The target is a Cardinium protein containing a type I restriction enzyme R protein N-terminal domain: MMQLTLPSFDYKTKQVLNKTYILDLVRKKYVLLTPEEWVRQHMLHYLIHYRSYPKGLCCLEKRIYNGMRYYRPDIMLCDKSGVTKMVVECKAPYIKLTHKTLGQMMQYNRQLMVNYLVVTNGITHFCWQWEQDLGCFQAINYIPIYQTCAMAR

The starting design is a minibinder of 93 residues: GPDKLFNIKYRSWESKAIIYAVWVGELVWRAEKLAEEIGEGKFIKKAEEKEKEFEKILKEKDPKKKFEKLEKLQKELKKFVRELKKRLRKQKQ

In silico complex, binder last:
């Protein structure tokens, strides 16, 4: 698998019928190892171990209603009351992150009313914070630790 | 450390230009929505002028020049959005 710029970790893999599976850190089951899944598991590791997000408050590929239609973010980070505070979108490392692609993701996420949006392909990473004064997202230079994220708004 | 992964200070000019293009696009969208809600032609026209300026900047091939133009436009748009919000609150009173 391609080397990412996210911290490495002791991932677990297994082979089944010529396909590689990776242990999902949150759901505790093996899932097909794809380039996108490689990024997702590295991002989960980073959030959990470097930014103090509790595993139990990480939701993977769960549908959420954005007021118009159902949307399925790759990772949702919730507070202890179940309110979604952050959405993380993961792309395979070979997917180029352009302003057009990121703008489309921004459009979908405005209606979710989340405080933070992260987009990553495992090589390049972008983080946005909802700015209430302006009524739109603004770029930020960090991913918040869980405590900050959970207490937002 | 991990903080360097997201810090714009350590990003390439291409990455900085992408970050600011998305940010400016968000501000253009916000300015257009506010101007339409106010309903005054001068604000609608100004928002359209900012969008055209943004589209022209996106054609810039040099990432450093693109970023610098976007940074300038981002500051102008923040001021404009704040002006529009103030005008809208006044209109609703």

The site spans a helical stretch of the target (His99, Leu102, Met106, Arg110), strands carrying Phe126, Trp128 and Cys136 to Ala139, and loops around Leu134 and Asn141. The binder's second helix lies across the helical stretch and strands, its first helix reaches the Asn141 loop, and its fourth meets the Leu134 loop. None of these binders has been made or tested, so all structures and outcomes are predictions. Each step makes substitutions in the running best, initially the starting design.

The first step puts asparagine in place of Arg30 and tyrosine in place of Leu58, and the predicted effect on binding is strongly unfavorable. Asn30, in the second helix, keeps the hydrogen bond to the backbone of target Leu134 but no longer reaches Cys136. Tyr58, in the third helix, rests on target His99 as leucine did. The shorter reach at position 30 may matter, though either substitution could be responsible. Both are dropped.

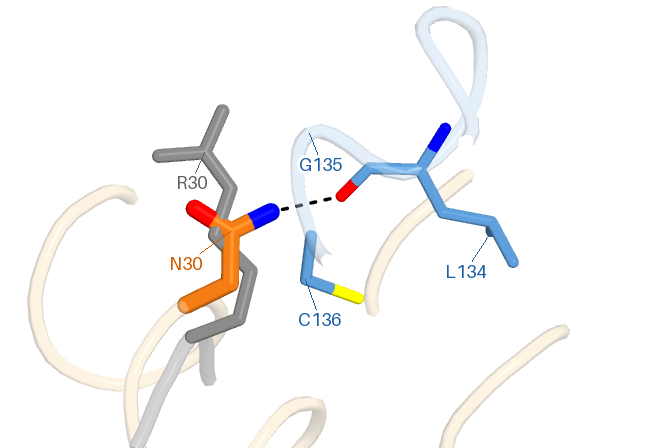
Asparagine (orange) in place of Arg30 (gray), with target Leu134, Gly135 and Cys136 (blue). Here and below, any dashes link polar atoms that lie close in one sampled model; the text goes by what most predictions agree on, which may be fewer bonds.

With lysine in place of Phe6, leucine in place of Ser15 and arginine in place of Val81, predicted binding worsens. The first helix's Phe6 sits among target Tyr46, His125, Tyr142 and Ile143, whereas lysine only grazes the surface, plausibly because a charged side chain suits this largely nonpolar patch poorly. Position 15 stays at the margin, and Arg81 adds a hydrogen bond to the backbone of target Asp133. The starting design stands.

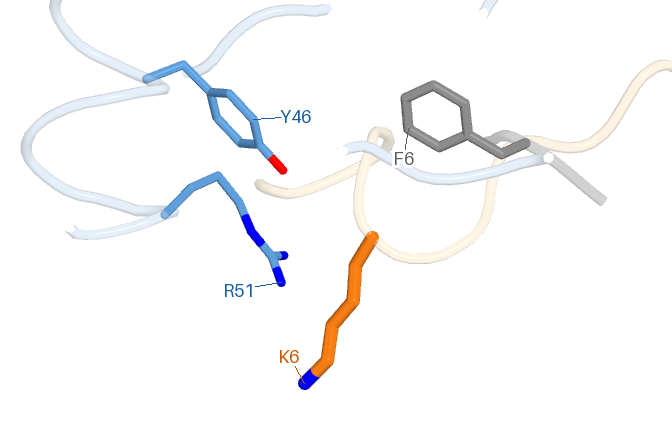
Lysine in place of Phe6 near target Tyr46 and Arg51, with the old binder overlaid on the new pose.

Introducing leucine in place of Ile18, asparagine in place of Leu58 and tyrosine in place of Lys85 is expected to leave binding about the same. Leu18 extends its contact from target Phe126 to Thr98, His99 and Leu102, while Asn58 nearly lets go of target His99. Tyr85 bonds to the backbone of target Leu134 instead of Asp133, and binder Arg82 loses its salt bridge. Gains and losses may cancel, and nothing is kept.

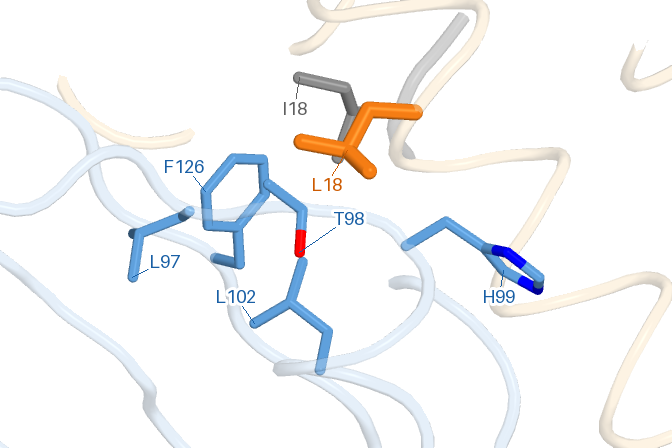
Leucine in place of Ile18, with target Thr98, His99, Leu102 and Phe126.

In the variant with arginine in place of Pro2, tryptophan in place of Glu26 and isoleucine in place of Leu27, modelled binding is much weaker than in the running best. Glu26, in the second helix, forms a salt bridge with target Arg110 and a hydrogen bond to the backbone of Phe137. Tryptophan touches both residues but makes neither bond. That loss is the likeliest cause, since positions 2 and 27 hardly engage the target here. The variant is discarded.

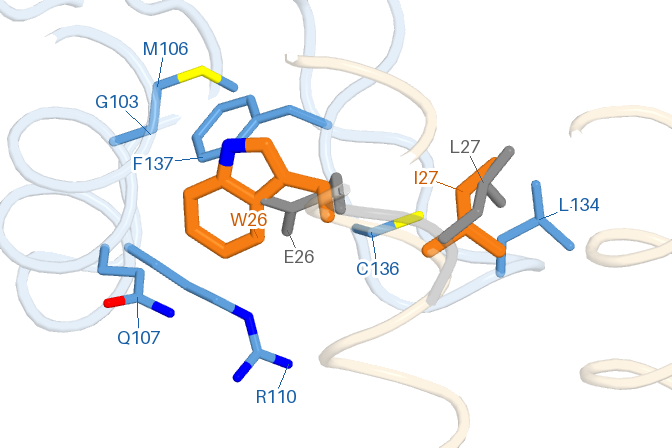
Tryptophan in place of Glu26 and isoleucine in place of Leu27, with target Met106, Arg110, Cys136 and Phe137.

Tryptophan in place of Asp3 and methionine in place of Val22 are evaluated next, and the computed verdict is strongly unfavorable. Trp3, in the opening loop, gives up a salt bridge to target Arg51. Met22 retains valine's contacts with target His99, Leu102 and Trp128 and adds Met106. The lost charge pair or crowding by the longer methionine could account for the result, and neither substitution is retained.

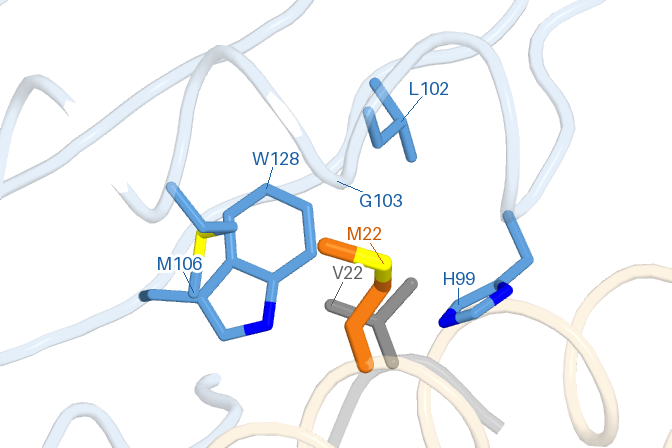
Methionine in place of Val22, with target His99, Leu102, Met106 and Trp128.

Predicted binding with glutamine in place of both Arg30 and Arg82 worsens sharply. Gln30 preserves the arginine's contacts, but Gln82, in the fourth helix, loses the salt bridge to target Asp133 and most of its contact with Leu134. This suggests that positive charge is useful beside the acidic Asp133 of the target, and both arginines stay.

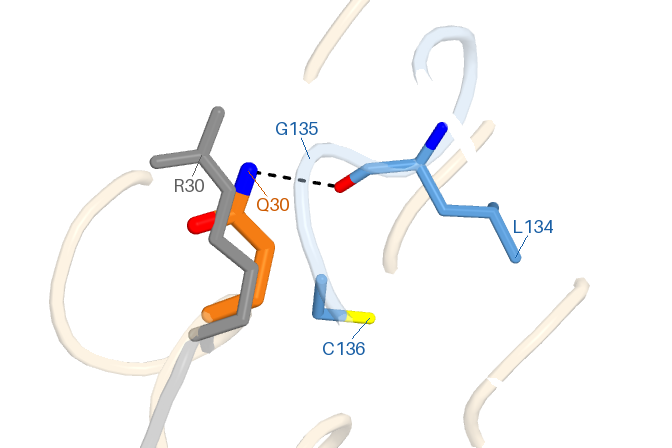
Glutamine in place of Arg30, with target Leu134, Gly135 and Cys136.

Introducing methionine in place of Pro2, isoleucine in place of Glu26 and isoleucine in place of Val81 is predicted to lower binding greatly. Met2 finds no lasting partner, and Ile81 leans on target Leu134 as valine did. Ile26 touches target Met106 and Cys136, but its hydrocarbon side chain cannot bond to Arg110 or the Phe137 backbone. The missing carboxylate is again the probable cause, and the set is dropped.

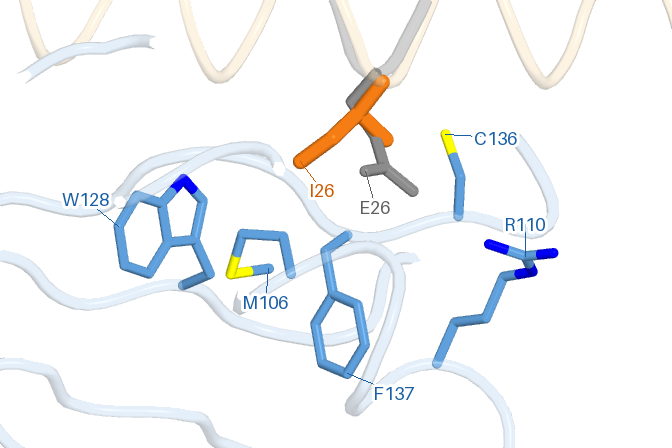
Isoleucine in place of Glu26, with target Met106, Arg110, Cys136 and Phe137.

With isoleucine in place of Leu5, leucine in place of Phe6 and aspartate in place of Glu26, the computed hold on the target is far weaker than in the running best. Position 5 moves from target Thr5 to Pro7 and Tyr50, while position 6 keeps most of its neighbors but loses target Tyr142. Asp26 still pairs with target Arg110 yet no longer reaches Cys136 or Phe137. Charge alone may be insufficient there, although the first helix could share the blame. None of these is kept.

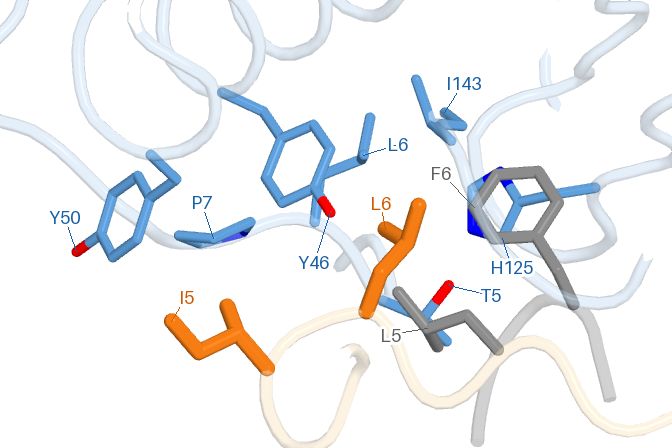
Leucine in place of Phe6 and isoleucine in place of Leu5 near target Pro7, Tyr46, Tyr50 and His125, with the old binder overlaid on the new pose.

For glutamate in place of Asn7 and serine in place of Trp23, the predicted effect is neutral. Glu7 still hydrogen bonds to target Asn141. Trp23, in the second helix, lies against target Gln138 and Ala139, and Ser23 exchanges that packing for hydrogen bonds. Binder Phe6 also loses contacts as Ile8 gains them, a shift seen in several unfavorable steps, so that shift alone is unlikely to explain them. The running best is unchanged.

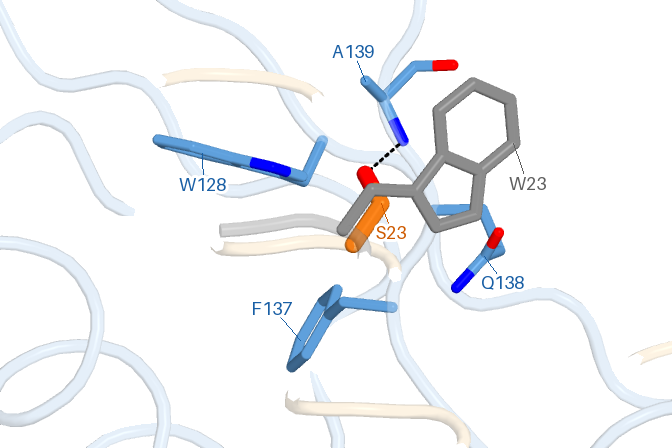
Serine in place of Trp23, with target Trp128, Gln138 and Ala139.

With methionine in place of Pro2, threonine in place of Lys9 and alanine in place of Ile19, predicted binding improves. Lys9, in the first helix, has no stable partner, whereas the compact Thr9 settles against target His125, Asn141 and Tyr142 and hydrogen bonds to the backbone of that loop. The Met2 backbone bonds to target Arg51, and binder Asp3 gains bonds to target Arg51, Ile145 and Thr148. Ala19 still touches target Phe126. The new polar contacts may outweigh packing lost by binder Phe6, though no substitution is tested alone. This variant becomes the running best.

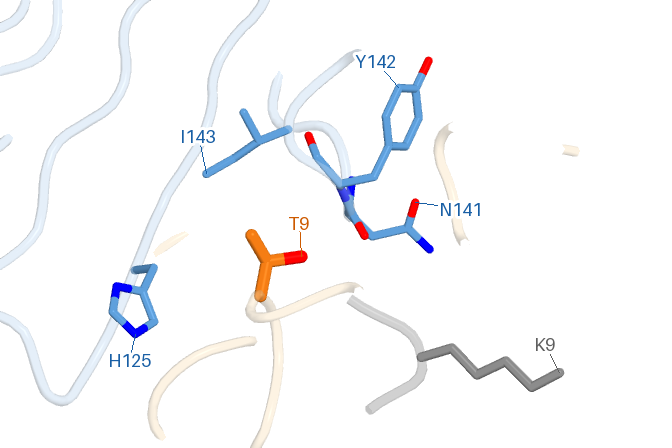
Threonine in place of Lys9 near target His125, Asn141 and Tyr142, with the old binder overlaid on the new pose.

Introducing glutamate in place of Asp3 and methionine in place of Gln74 is expected to leave binding essentially intact. The longer Glu3 adds a salt bridge to target Arg51, while position 74, in the fourth helix, remains out of steady contact. The contacts do not explain why the added charge pair brings no clear gain, and neither substitution is adopted.

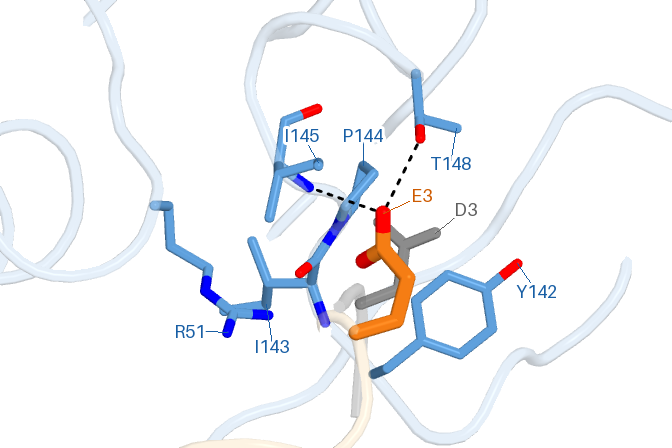
Glutamate in place of Asp3, with target Arg51, Tyr142, Ile145 and Thr148.

In the variant with methionine in place of Ile18, glycine in place of Ala19 and aspartate in place of Glu26, modelled binding is weaker than in the running best. Met18 spreads from target Phe126 onto Leu97, Thr98, His99 and Leu102, and the Gly19 backbone bonds to target Trp128. Asp26 this time keeps its bonds to target Arg110 and Phe137, losing only packing against the latter. Glycine and aspartate both favor helices less than the residues they replace, so a less stable second helix is one possible reason. The variant is set aside.

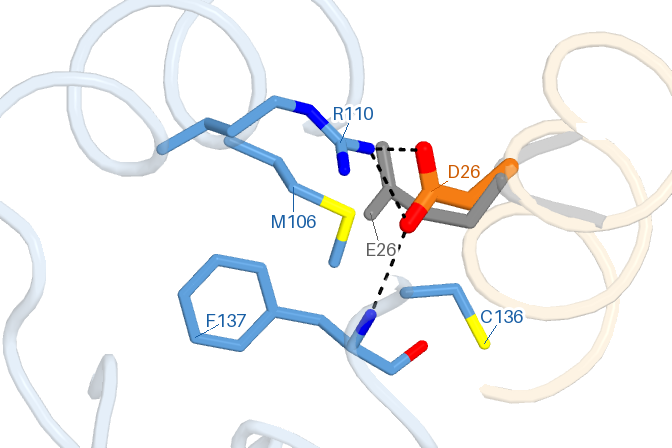
Aspartate in place of Glu26, with target Met106, Arg110, Cys136 and Phe137.

Tryptophan in place of Asn7 and threonine in place of Leu58 are assessed together, and the computed call is neutral. Trp7 rests on target Asn141 instead of bonding to its backbone, and Thr58 maintains contact with target His99. The binder's opening loop sheds hydrogen bonds at little apparent cost. The running best stands.

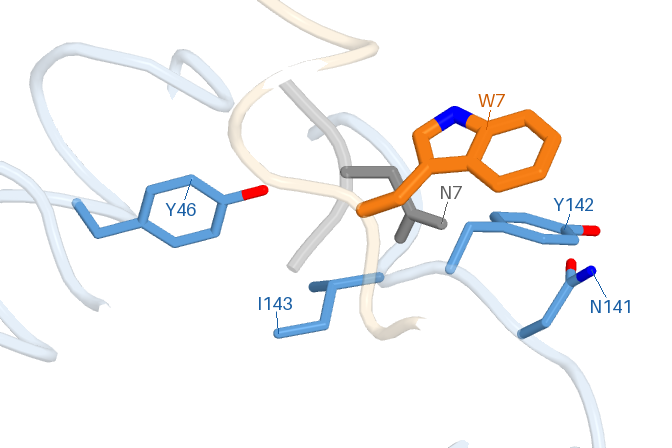
Tryptophan in place of Asn7, with target Tyr46, Asn141 and Tyr142.

Predicted binding with proline in place of Met2 and glutamate in place of Asn7 holds. Position 2 releases target Arg51, and position 7 releases target Asn141 and Tyr142, while binder Leu5 gains packing against target Leu6, Tyr46 and His125. Tolerance of the original proline hints that Met2 was not the main source of the earlier gain. Neither substitution is carried forward.

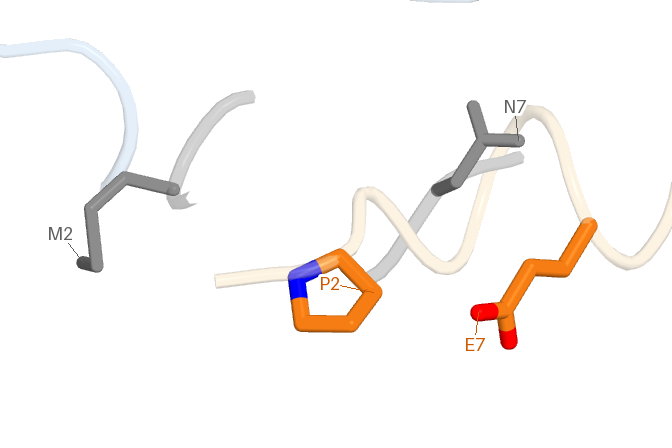
Glutamate in place of Asn7 and proline in place of Met2, with the old binder overlaid on the new pose and no target residue near enough to draw.

Introducing asparagine in place of Ser15 and serine in place of Trp23 is predicted to raise binding. Asn15 lies against target Phe126, as serine did. Ser23 stays in touch with target Gln138, bonds to it through the binder's backbone, and hydrogen bonds to the backbone of target Ala139. A small polar residue seems to suit this strand, but Ser23 was also part of a neutral step, so the gain may depend on Asn15 or on other differences between those variants. Both substitutions are kept.

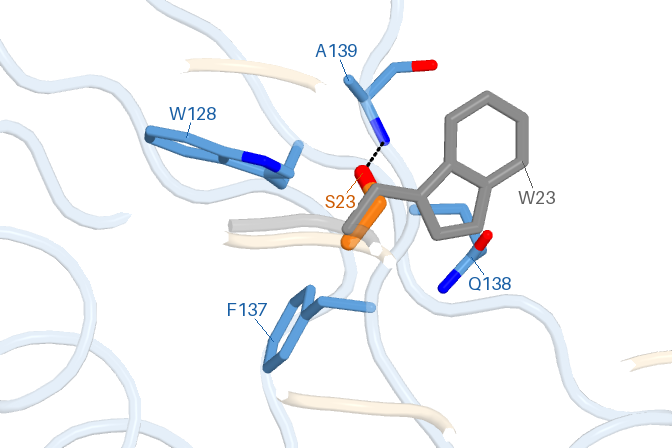
Serine in place of Trp23, with target Trp128, Phe137, Gln138 and Ala139.

The best design overall carries Met2, Thr9, Asn15, Ala19 and Ser23, and is predicted to bind far better than the start: GMDKLFNITYRSWENKAIAYAVSVGELVWRAEKLAEEIGEGKFIKKAEEKEKEFEKILKEKDPKKKFEKLEKLQKELKKFVRELKKRLRKQKQ

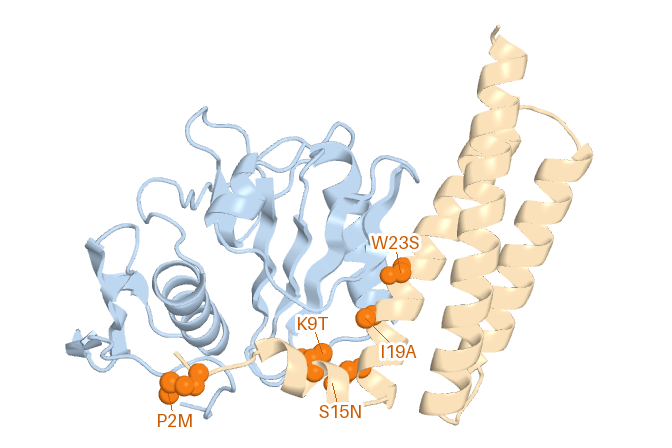
The final complex, with the target pale blue, the binder pale orange and side chains that differ from the start as orange spheres.

Against this target, the predictions favor a binder anchored by its second helix. Glutamate at position 26 has the charge and reach to join target Arg110 and the Phe137 backbone, and every variant replacing it fares worse, though always alongside other substitutions. Around it, the favored design uses compact nonpolar residues at 18, 19 and 22 to cover target Phe126, Leu102 and Trp128. It keeps phenylalanine at 6 for the patch around target His125 and Tyr142, and arginines at 30 and 82 for the target's Asp133 to Cys136 stretch.

The predicted gains come with small hydroxyl residues that can bond to the target's backbone, threonine at 9 and serine at 23, together with their companion substitutions. Binder positions 2 and 7 appear tolerant. The predictions argue against removing the charged anchors, putting lysine at 6 or glycine in the second helix, and assuming that a larger side chain is better because it touches more of the target.